Biochemist: The binder covers a mixed surface on its target, a DUF4878 domain-containing protein from Bdellovibrionota: greasy and charged side chains together, spread over helices, strands and loops. The binder is a 94-residue helical miniprotein. These are the starting sequences.
Target: MKLFVFLFLAVLASCVKENAGPESALKDFVESRVGKVIDRAYVLERVSGKMLKSFEAMPAEIFQQFADMKDIKSESFKVLSKSCEDKKCFLTYSVSYLTKKDNKALFSSEVKKVAEMVEVDSKWLIADVNNIKTYHESLEPINLLE
Starting binder: MREERIERFELYQKHLLLQAESPVSLLERRAELLAIAAADPVFADPYGSLRRYYRAFSRALARVSPDWRGSPRYARLARVFRRAEREYRRRRRR

Structural biologist: On the target, the helices offer Phe55, Ile62 and Gln65, the strands offer Tyr97, Ser109 and Lys113, and a loop offers Asp68 and Asp71. The binder's first helix and the loop after it meet the strands and Arg33, while its second and third helices meet the target's helices. Every structure and every outcome here is computed, not measured, and could be mistaken.

Biochemist: The first candidate carries two swaps, Arg30 to Tyr in helix 2 and Ala60 to Gly in helix 3. Arg30 packs against the target's Gln65 and hydrogen-bonds to it; Ala60 only brushes Ala57. Please excuse the basic question, but what do they do to affinity for the target?

Structural biologist: They raise it, by a wide margin in the predictions, so both swaps enter the template. Tyr30 now packs on the target's Ile62, and Gly60 has no steady contact. An aromatic ring probably suits greasy Ile62 better than a charged Arg does, but the pair was tested together, so the credit is shared.

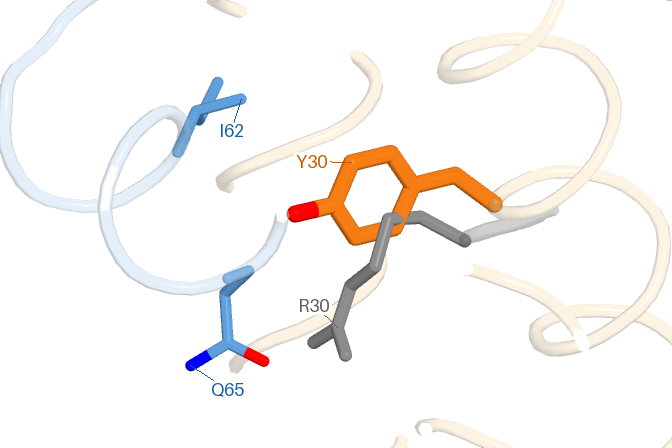
Close-up of Arg30 to Tyr, old side chain gray and new one orange, with the target's Ile62 and Gln65 in blue. These views use one predicted model apiece and draw its polar contacts as dashes; the text follows the consensus of the predictions, so the two can differ.

Biochemist: Next is Ser22 to Leu, in the loop after helix 1. Ser22 packs on the target's Met51. Describe the change in predicted affinity.

Structural biologist: Predicted affinity falls steeply, and the template stays as it was. Leu22 still packs on Met51, but nearby contacts go: Lys14 comes off Ile72, and Glu21 loses Val30 and its hydrogen bond to Tyr93. Perhaps the larger side chain disturbs a loop that suits a small one.

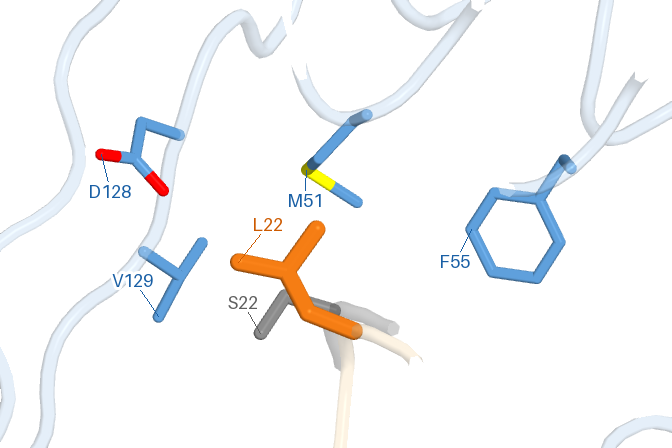
Close-up of Ser22 to Leu, with the target's Met51, Phe55, Asp128 and Val129 drawn.

Biochemist: I'm deciding whether to order the Arg29 to Met variant. In helix 2, Arg29 just grazes the target's Val111, Asn131 and Thr134. Does the candidate bind better or worse than the template?

Structural biologist: Worse; binding is predicted to drop, and Arg29 stays. Met29 keeps no steady contact. A charged side chain may simply be more at home beside polar Asn131 and Thr134 than a greasy one, though the original contacts are too faint to make that firm.

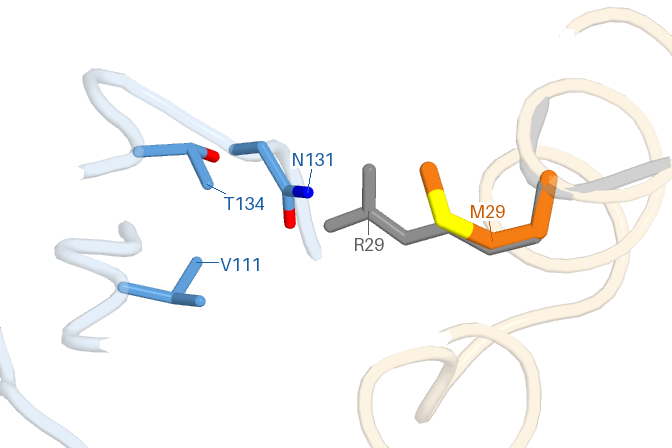
Close-up of Arg29 to Met, with the target's Val111, Asn131 and Thr134 drawn.

Biochemist: Now two swaps in helix 1, Leu11 to Tyr and Lys14 to Glu. Leu11 packs on the target's Lys101. Lys14 forms salt bridges with Asp68 and Asp71, packs on Ile72 and sits near Lys70, a like charge. What happens to binding?

Structural biologist: Binding probably deteriorates, and the template is unchanged. Tyr11 gains packing on Thr99 and Leu106, yet Glu14 gives up both salt bridges and now faces Asp71 with the same charge. That repulsion is a likely cost, although the swaps were not separated.

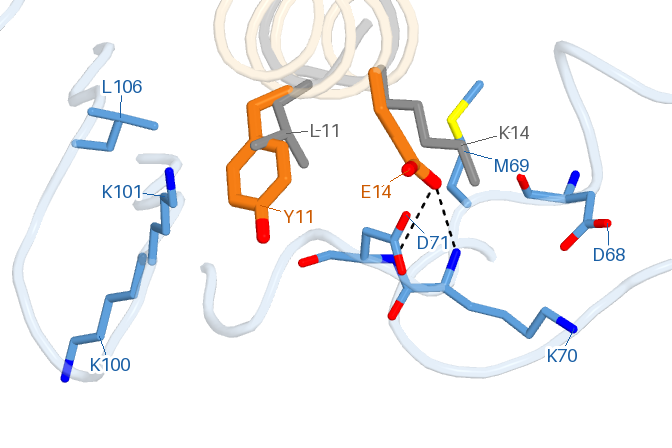
Close-up of Leu11 to Tyr and Lys14 to Glu, with target residues including Asp68, Asp71 and Lys101 drawn.

Biochemist: Ala39 to Leu comes next, at the end of helix 2. Ala39 has no steady contact with the target. Is binding impaired?

Structural biologist: Yes, badly impaired in the predictions, so Ala39 stays. Leu39 doesn't reach the target either. Elsewhere, Leu17 loses its packing on Gln65 and Leu26 its packing on Phe66, but the contacts don't show why a swap at this distance would cause that.

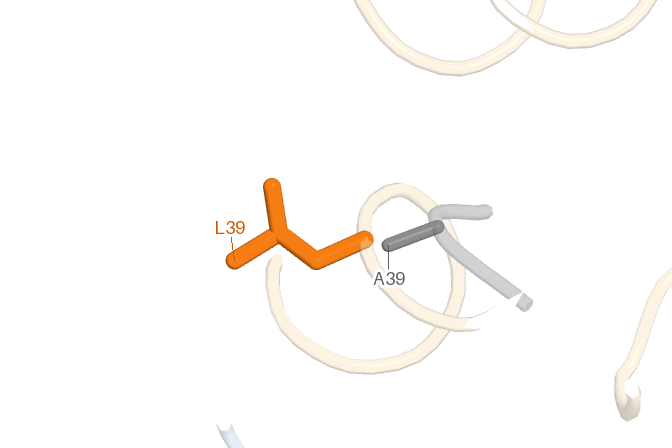
Close-up of Ala39 to Leu, where no target residue is close enough to be drawn.

Biochemist: The following candidate pairs Gln19 to Phe, in helix 1, with Glu32 to Lys, in helix 2. Gln19 packs on the target's Tyr97 and Val111, hydrogen-bonds to Ser109, and pairs through its backbone with Lys113. Glu32 barely meets His136. Could this cost the binder some of its grip?

Structural biologist: Yes, the grip is expected to loosen severely, and neither swap is kept. Phe19 still packs on Tyr97 and Val111 and keeps the backbone bond, but it can't replace the side-chain hydrogen bond to Ser109. That loss is a plausible cause, with Lys32 a possible contributor.

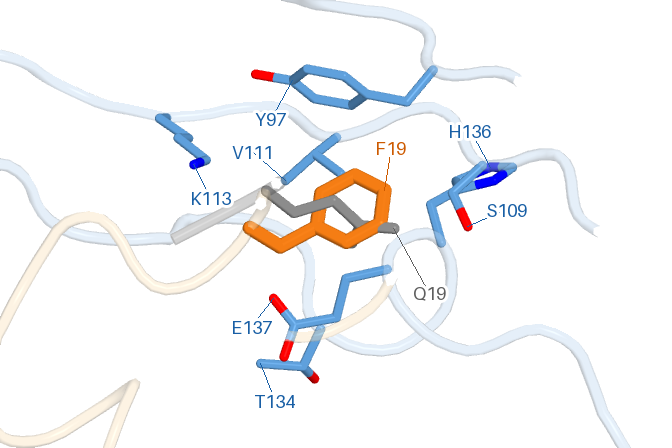
Close-up of Gln19 to Phe, with target residues including Tyr97, Ser109, Val111 and Lys113 drawn.

Biochemist: Asp40 to Glu is a gentle swap in the loop after helix 2. Asp40 only skims the target's Asn143. What does it do to affinity?

Structural biologist: It leaves it alone, according to the predictions, and the template keeps Asp40. Glu40 has no steady contact. The charge is the same and little was touching there to begin with, so a level result is unsurprising.

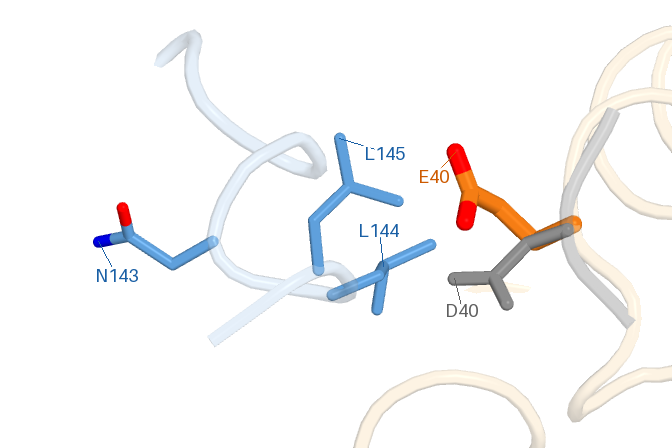
Close-up of Asp40 to Glu, with the target's Asn143, Leu144 and Leu145 drawn.

Biochemist: Back to helix 1, with Lys14 to Ile and Gln19 to Tyr together. Lys14 holds Asp68 and Asp71; Gln19 holds Ser109 and packs on Tyr97 and Val111. Describe the change in predicted affinity.

Structural biologist: Predicted affinity falls a long way, and the template stands. The model doesn't settle on a reliable placement for this candidate, so there are no new contacts to read. Ile14 certainly can't form salt bridges with the two aspartates, which may be part of the problem.

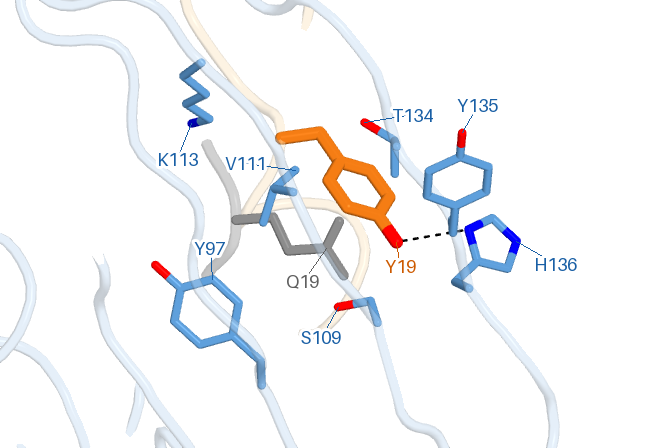
Close-up of Gln19 to Tyr, with target residues including Tyr97, Ser109, Val111 and Lys113 drawn.

Biochemist: Suppose I order Leu17 to His with Leu61 to His. Leu17, in helix 1, packs on the target's Gln65 and bonds to Arg33 through its backbone. Leu61, in helix 3, lightly touches Ser54. Better or worse than the template?

Structural biologist: Worse; binding is predicted to drop, and both leucines stay. His17 keeps the listed contacts of Leu17, and His61 even gains a hydrogen bond to Ser54. The contacts therefore don't explain the loss.

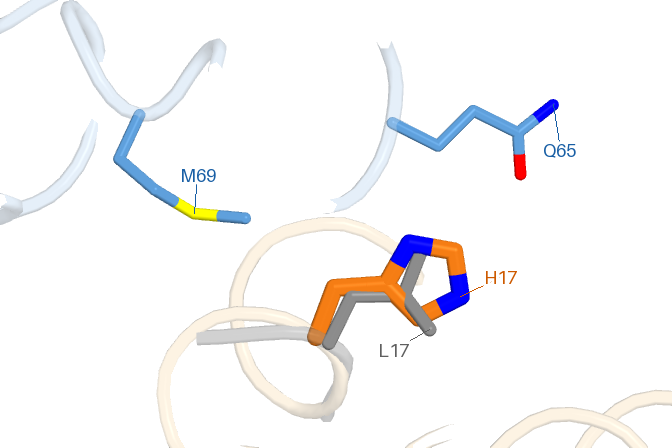
Close-up of Leu17 to His, with the target's Gln65 and Met69 drawn.

Biochemist: Arg5 to Met sits near the start of helix 1, where Arg5 is only loosely in touch with the target's Leu145 and Glu146. What happens to binding?

Structural biologist: Binding probably stays level, and Arg5 remains in the template. Met5 makes no steady contact. The likely reason is that so light a touch had little to lose.

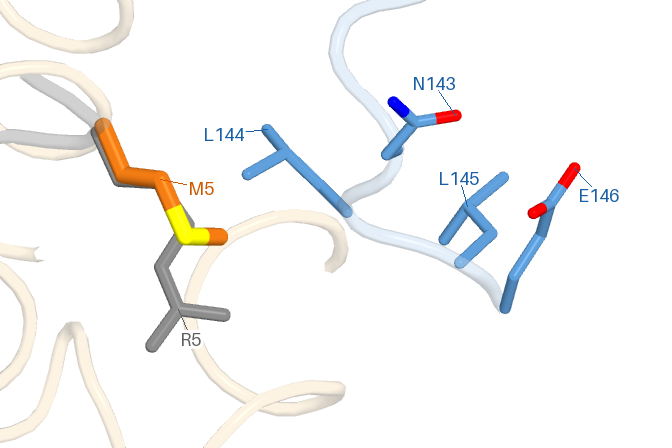
Close-up of Arg5 to Met, with the target's Asn143, Leu144, Leu145 and Glu146 drawn.

Biochemist: This candidate shortens or recharges two neighbors: Gln19 to Asp and Glu21 to Asp. Gln19 has the Ser109 hydrogen bond. Glu21, in the loop, forms a salt bridge with the target's Lys113, hydrogen-bonds to Tyr93 and Tyr97, and packs on Val30. Is binding impaired?

Structural biologist: Yes, impaired in the predictions, and the template is unchanged. Asp19 gains a salt bridge with Lys113 and a hydrogen bond to Asn131 but loses Ser109. Asp21 keeps its salt bridge but loses both tyrosines. The shorter acid may fall short of them, though either swap could carry the cost.

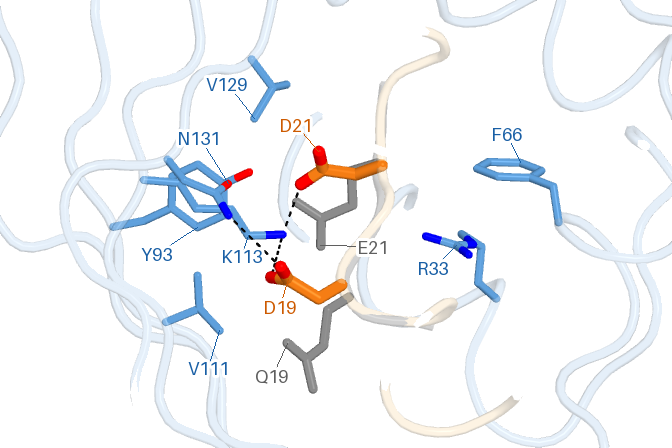
Close-up of Gln19 to Asp and Glu21 to Asp, with target residues including Tyr93, Lys113 and Asn131 drawn.

Biochemist: Ala56 to Thr, in helix 3, comes with Ser65 to Asp, in the loop after it. Ala56 has no steady contact; Ser65 only grazes the target's Lys50 and Ser54. Could the pair cost the binder some of its grip?

Structural biologist: No, the grip is predicted to tighten, and both swaps join the template. Thr56 packs on Pro59, while Asp65 packs on Lys50 and forms a salt bridge with it. Opposite charges meeting is a sensible reason, but Thr56 may share the credit.

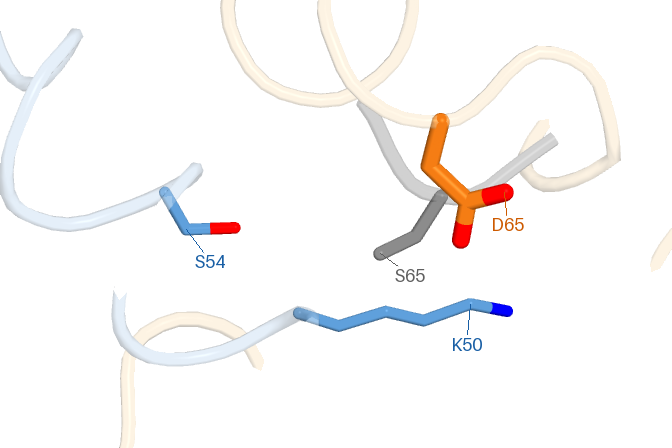
Close-up of Ser65 to Asp, with the target's Lys50 and Ser54 drawn.

Biochemist: Now Tyr12 to Glu, in helix 1, with the new Asp65 to Asn. Tyr12 packs on the target's Phe107; Asp65 has its salt bridge with Lys50. What do they do to affinity?

Structural biologist: They reduce it, by prediction, so Tyr12 and Asp65 stay. Glu12 still packs on Phe107 and adds a hydrogen bond to His136. Asn65 still packs on Lys50 but, being uncharged, has no salt bridge. That may account for some of the loss; the swaps weren't tested apart.

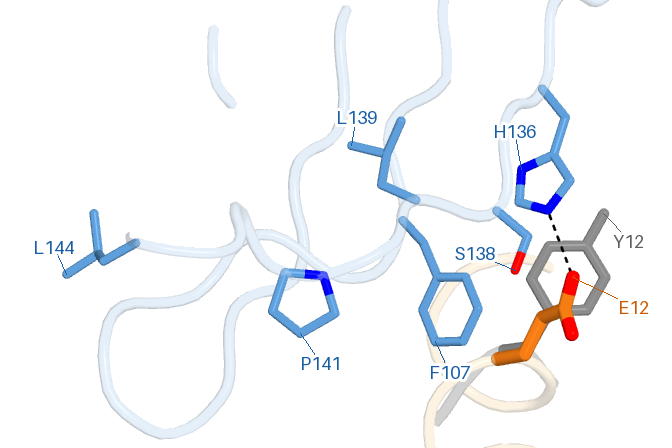
Close-up of Tyr12 to Glu, with target residues including Phe107, His136 and Leu144 drawn.

Biochemist: Glu21 to Gly, alone, removes a busy side chain: the salt bridge with Lys113, hydrogen bonds to Tyr93 and Tyr97, and packing on Phe29, Val30 and Val129. Describe the change in predicted affinity.

Structural biologist: Predicted affinity holds steady, and the template keeps Glu21. Gly21 has only passing contact with the target. The contacts don't explain why so much can go at so little cost, but they warn against equating a crowded contact list with affinity.

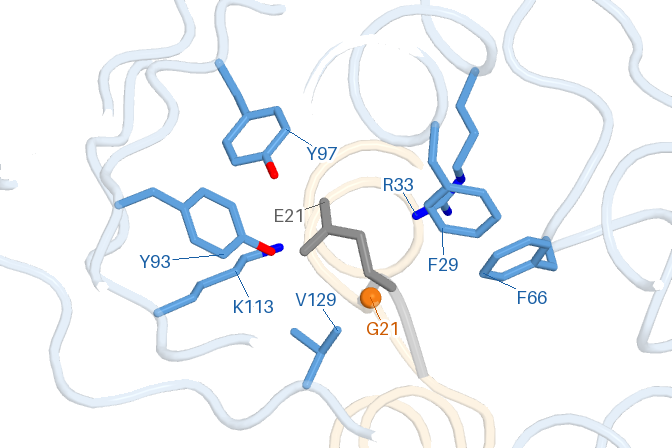
Close-up of Glu21 to Gly, with target residues including Phe29, Tyr93, Tyr97 and Lys113 drawn.

Biochemist: Another single swap, Gly60 to Ile in helix 3. Gly60 has no steady contact with the target. If I order it, is it better or worse than the template?

Structural biologist: Better; binding is predicted to improve, and Ile60 enters the template. It packs on the target's Ala57 and Pro59. A greasy side chain filling in against greasy neighbors is the likely reason, and here no other swap shares the credit.

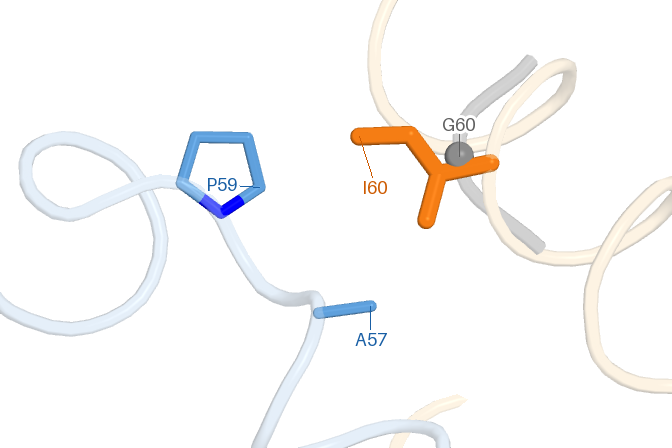
Close-up of Gly60 to Ile, with the target's Ala57 and Pro59 drawn.

Biochemist: Gln13 to Phe, in helix 1, with Tyr53 to Gly, in helix 3. Gln13 hydrogen-bonds to the target's Gln65. Tyr53 hydrogen-bonds to Glu61 and packs on Glu61, Ile62 and Gln65. What happens to binding?

Structural biologist: Binding probably deteriorates, and neither swap is kept. Phe13 packs on Gln65 without the hydrogen bond, and Gly53 scarcely meets Ile62. Losing the tyrosine's whole side chain looks costly, but Phe13 can't be cleared.

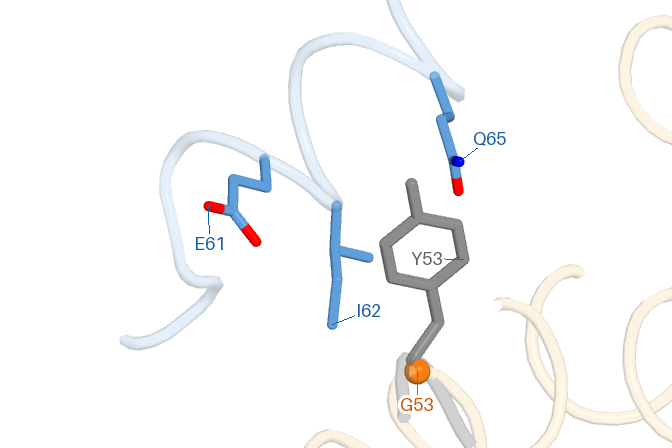
Close-up of Tyr53 to Gly, with the target's Glu61, Ile62 and Gln65 drawn.

Biochemist: Arg8 to Gln, in helix 1, with Arg82 to Asp, in helix 5. Arg8 lightly touches the target's Phe107, Ile142, Asn143 and Leu144; Arg82 touches nothing steadily. Is binding impaired?

Structural biologist: No, it's preserved in the predictions, and the template keeps both arginines. Gln8 still brushes Phe107 and Leu144, and Asp82 stays out of contact. Neither position seems to carry much of the interface.

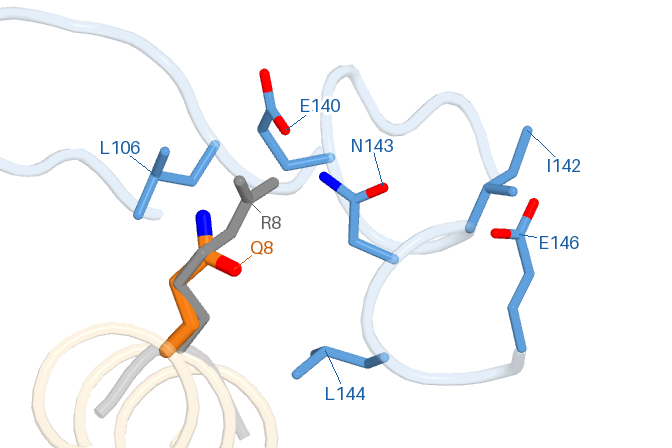
Close-up of Arg8 to Gln, with target residues including Leu106, Ile142 and Leu144 drawn.

Biochemist: Leu11 to Ser, in helix 1, with Glu21 to Trp, in the loop. Leu11 packs on the target's Lys101; Glu21 has the Lys113 salt bridge and the tyrosine hydrogen bonds. Could they cost the binder some of its grip?

Structural biologist: Yes, the grip is predicted to loosen greatly, and the template holds. Ser11 hardly meets Lys101, while Trp21 packs on Phe29, Val30, Arg33 and Lys113 but has no salt bridge. Since Gly21 came out level, the missing charge alone is a poor explanation; Trp's bulk or the loss of Leu11 may matter more.

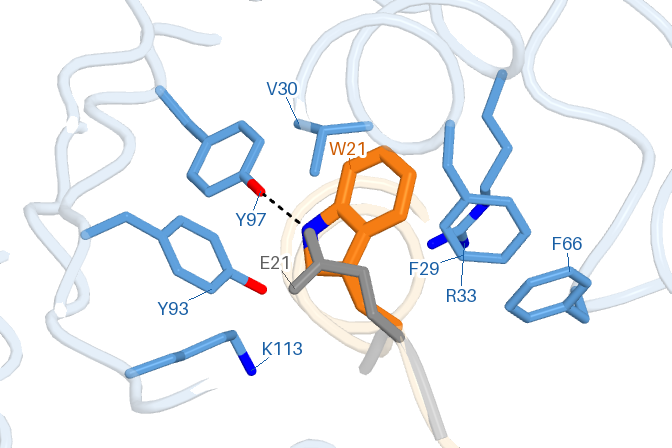
Close-up of Glu21 to Trp, with target residues including Phe29, Arg33, Tyr97 and Lys113 drawn.

Biochemist: Which design finishes as the best, and what does it carry?

Structural biologist: The template with Ile60. Against the start it has Arg30 to Tyr, Ala56 to Thr, Ala60 to Ile and Ser65 to Asp, and it is predicted to bind far better.
Final binder: MREERIERFELYQKHLLLQAESPVSLLERYAELLAIAAADPVFADPYGSLRRYYRTFSRILARVDPDWRGSPRYARLARVFRRAEREYRRRRRR

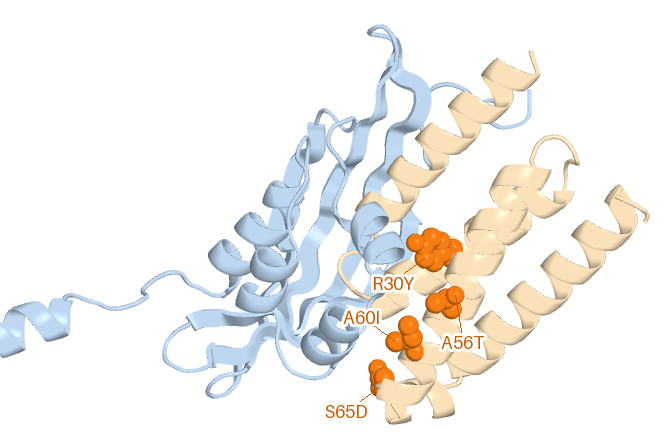
The whole final complex, target pale blue and binder pale orange, with the side chains that differ from the start as orange spheres.

Biochemist: So what does this target want from a binder?

Structural biologist: The predictions favor greasy or aromatic side chains against the target's helices: Ile60 on Ala57 and Pro59, the clearest lesson, and probably Tyr30 and Tyr53 around Ile62. They favor matched charge at the edges, with Lys14 facing Asp68 and Asp71, and Asp65 facing Lys50, though both cases rest on paired swaps. At position 19, Gln fits best: Phe, Tyr and Asp all came with predicted losses, each alongside another swap. Leu11 and Leu17 are best left alone on similar evidence.

Biochemist: And what should I avoid?

Structural biologist: Avoid Leu at 22 and 39, and Met at 29; each was predicted to hurt by itself. Don't put an acid at 14, near Asp71. Position 21 tolerates Gly, so its many contacts look less vital than they seem, while Asp and Trp there remain suspect. Positions 5 and 40 tolerated their single swaps, and 8 seems similarly forgiving, so they are reasonable places for change.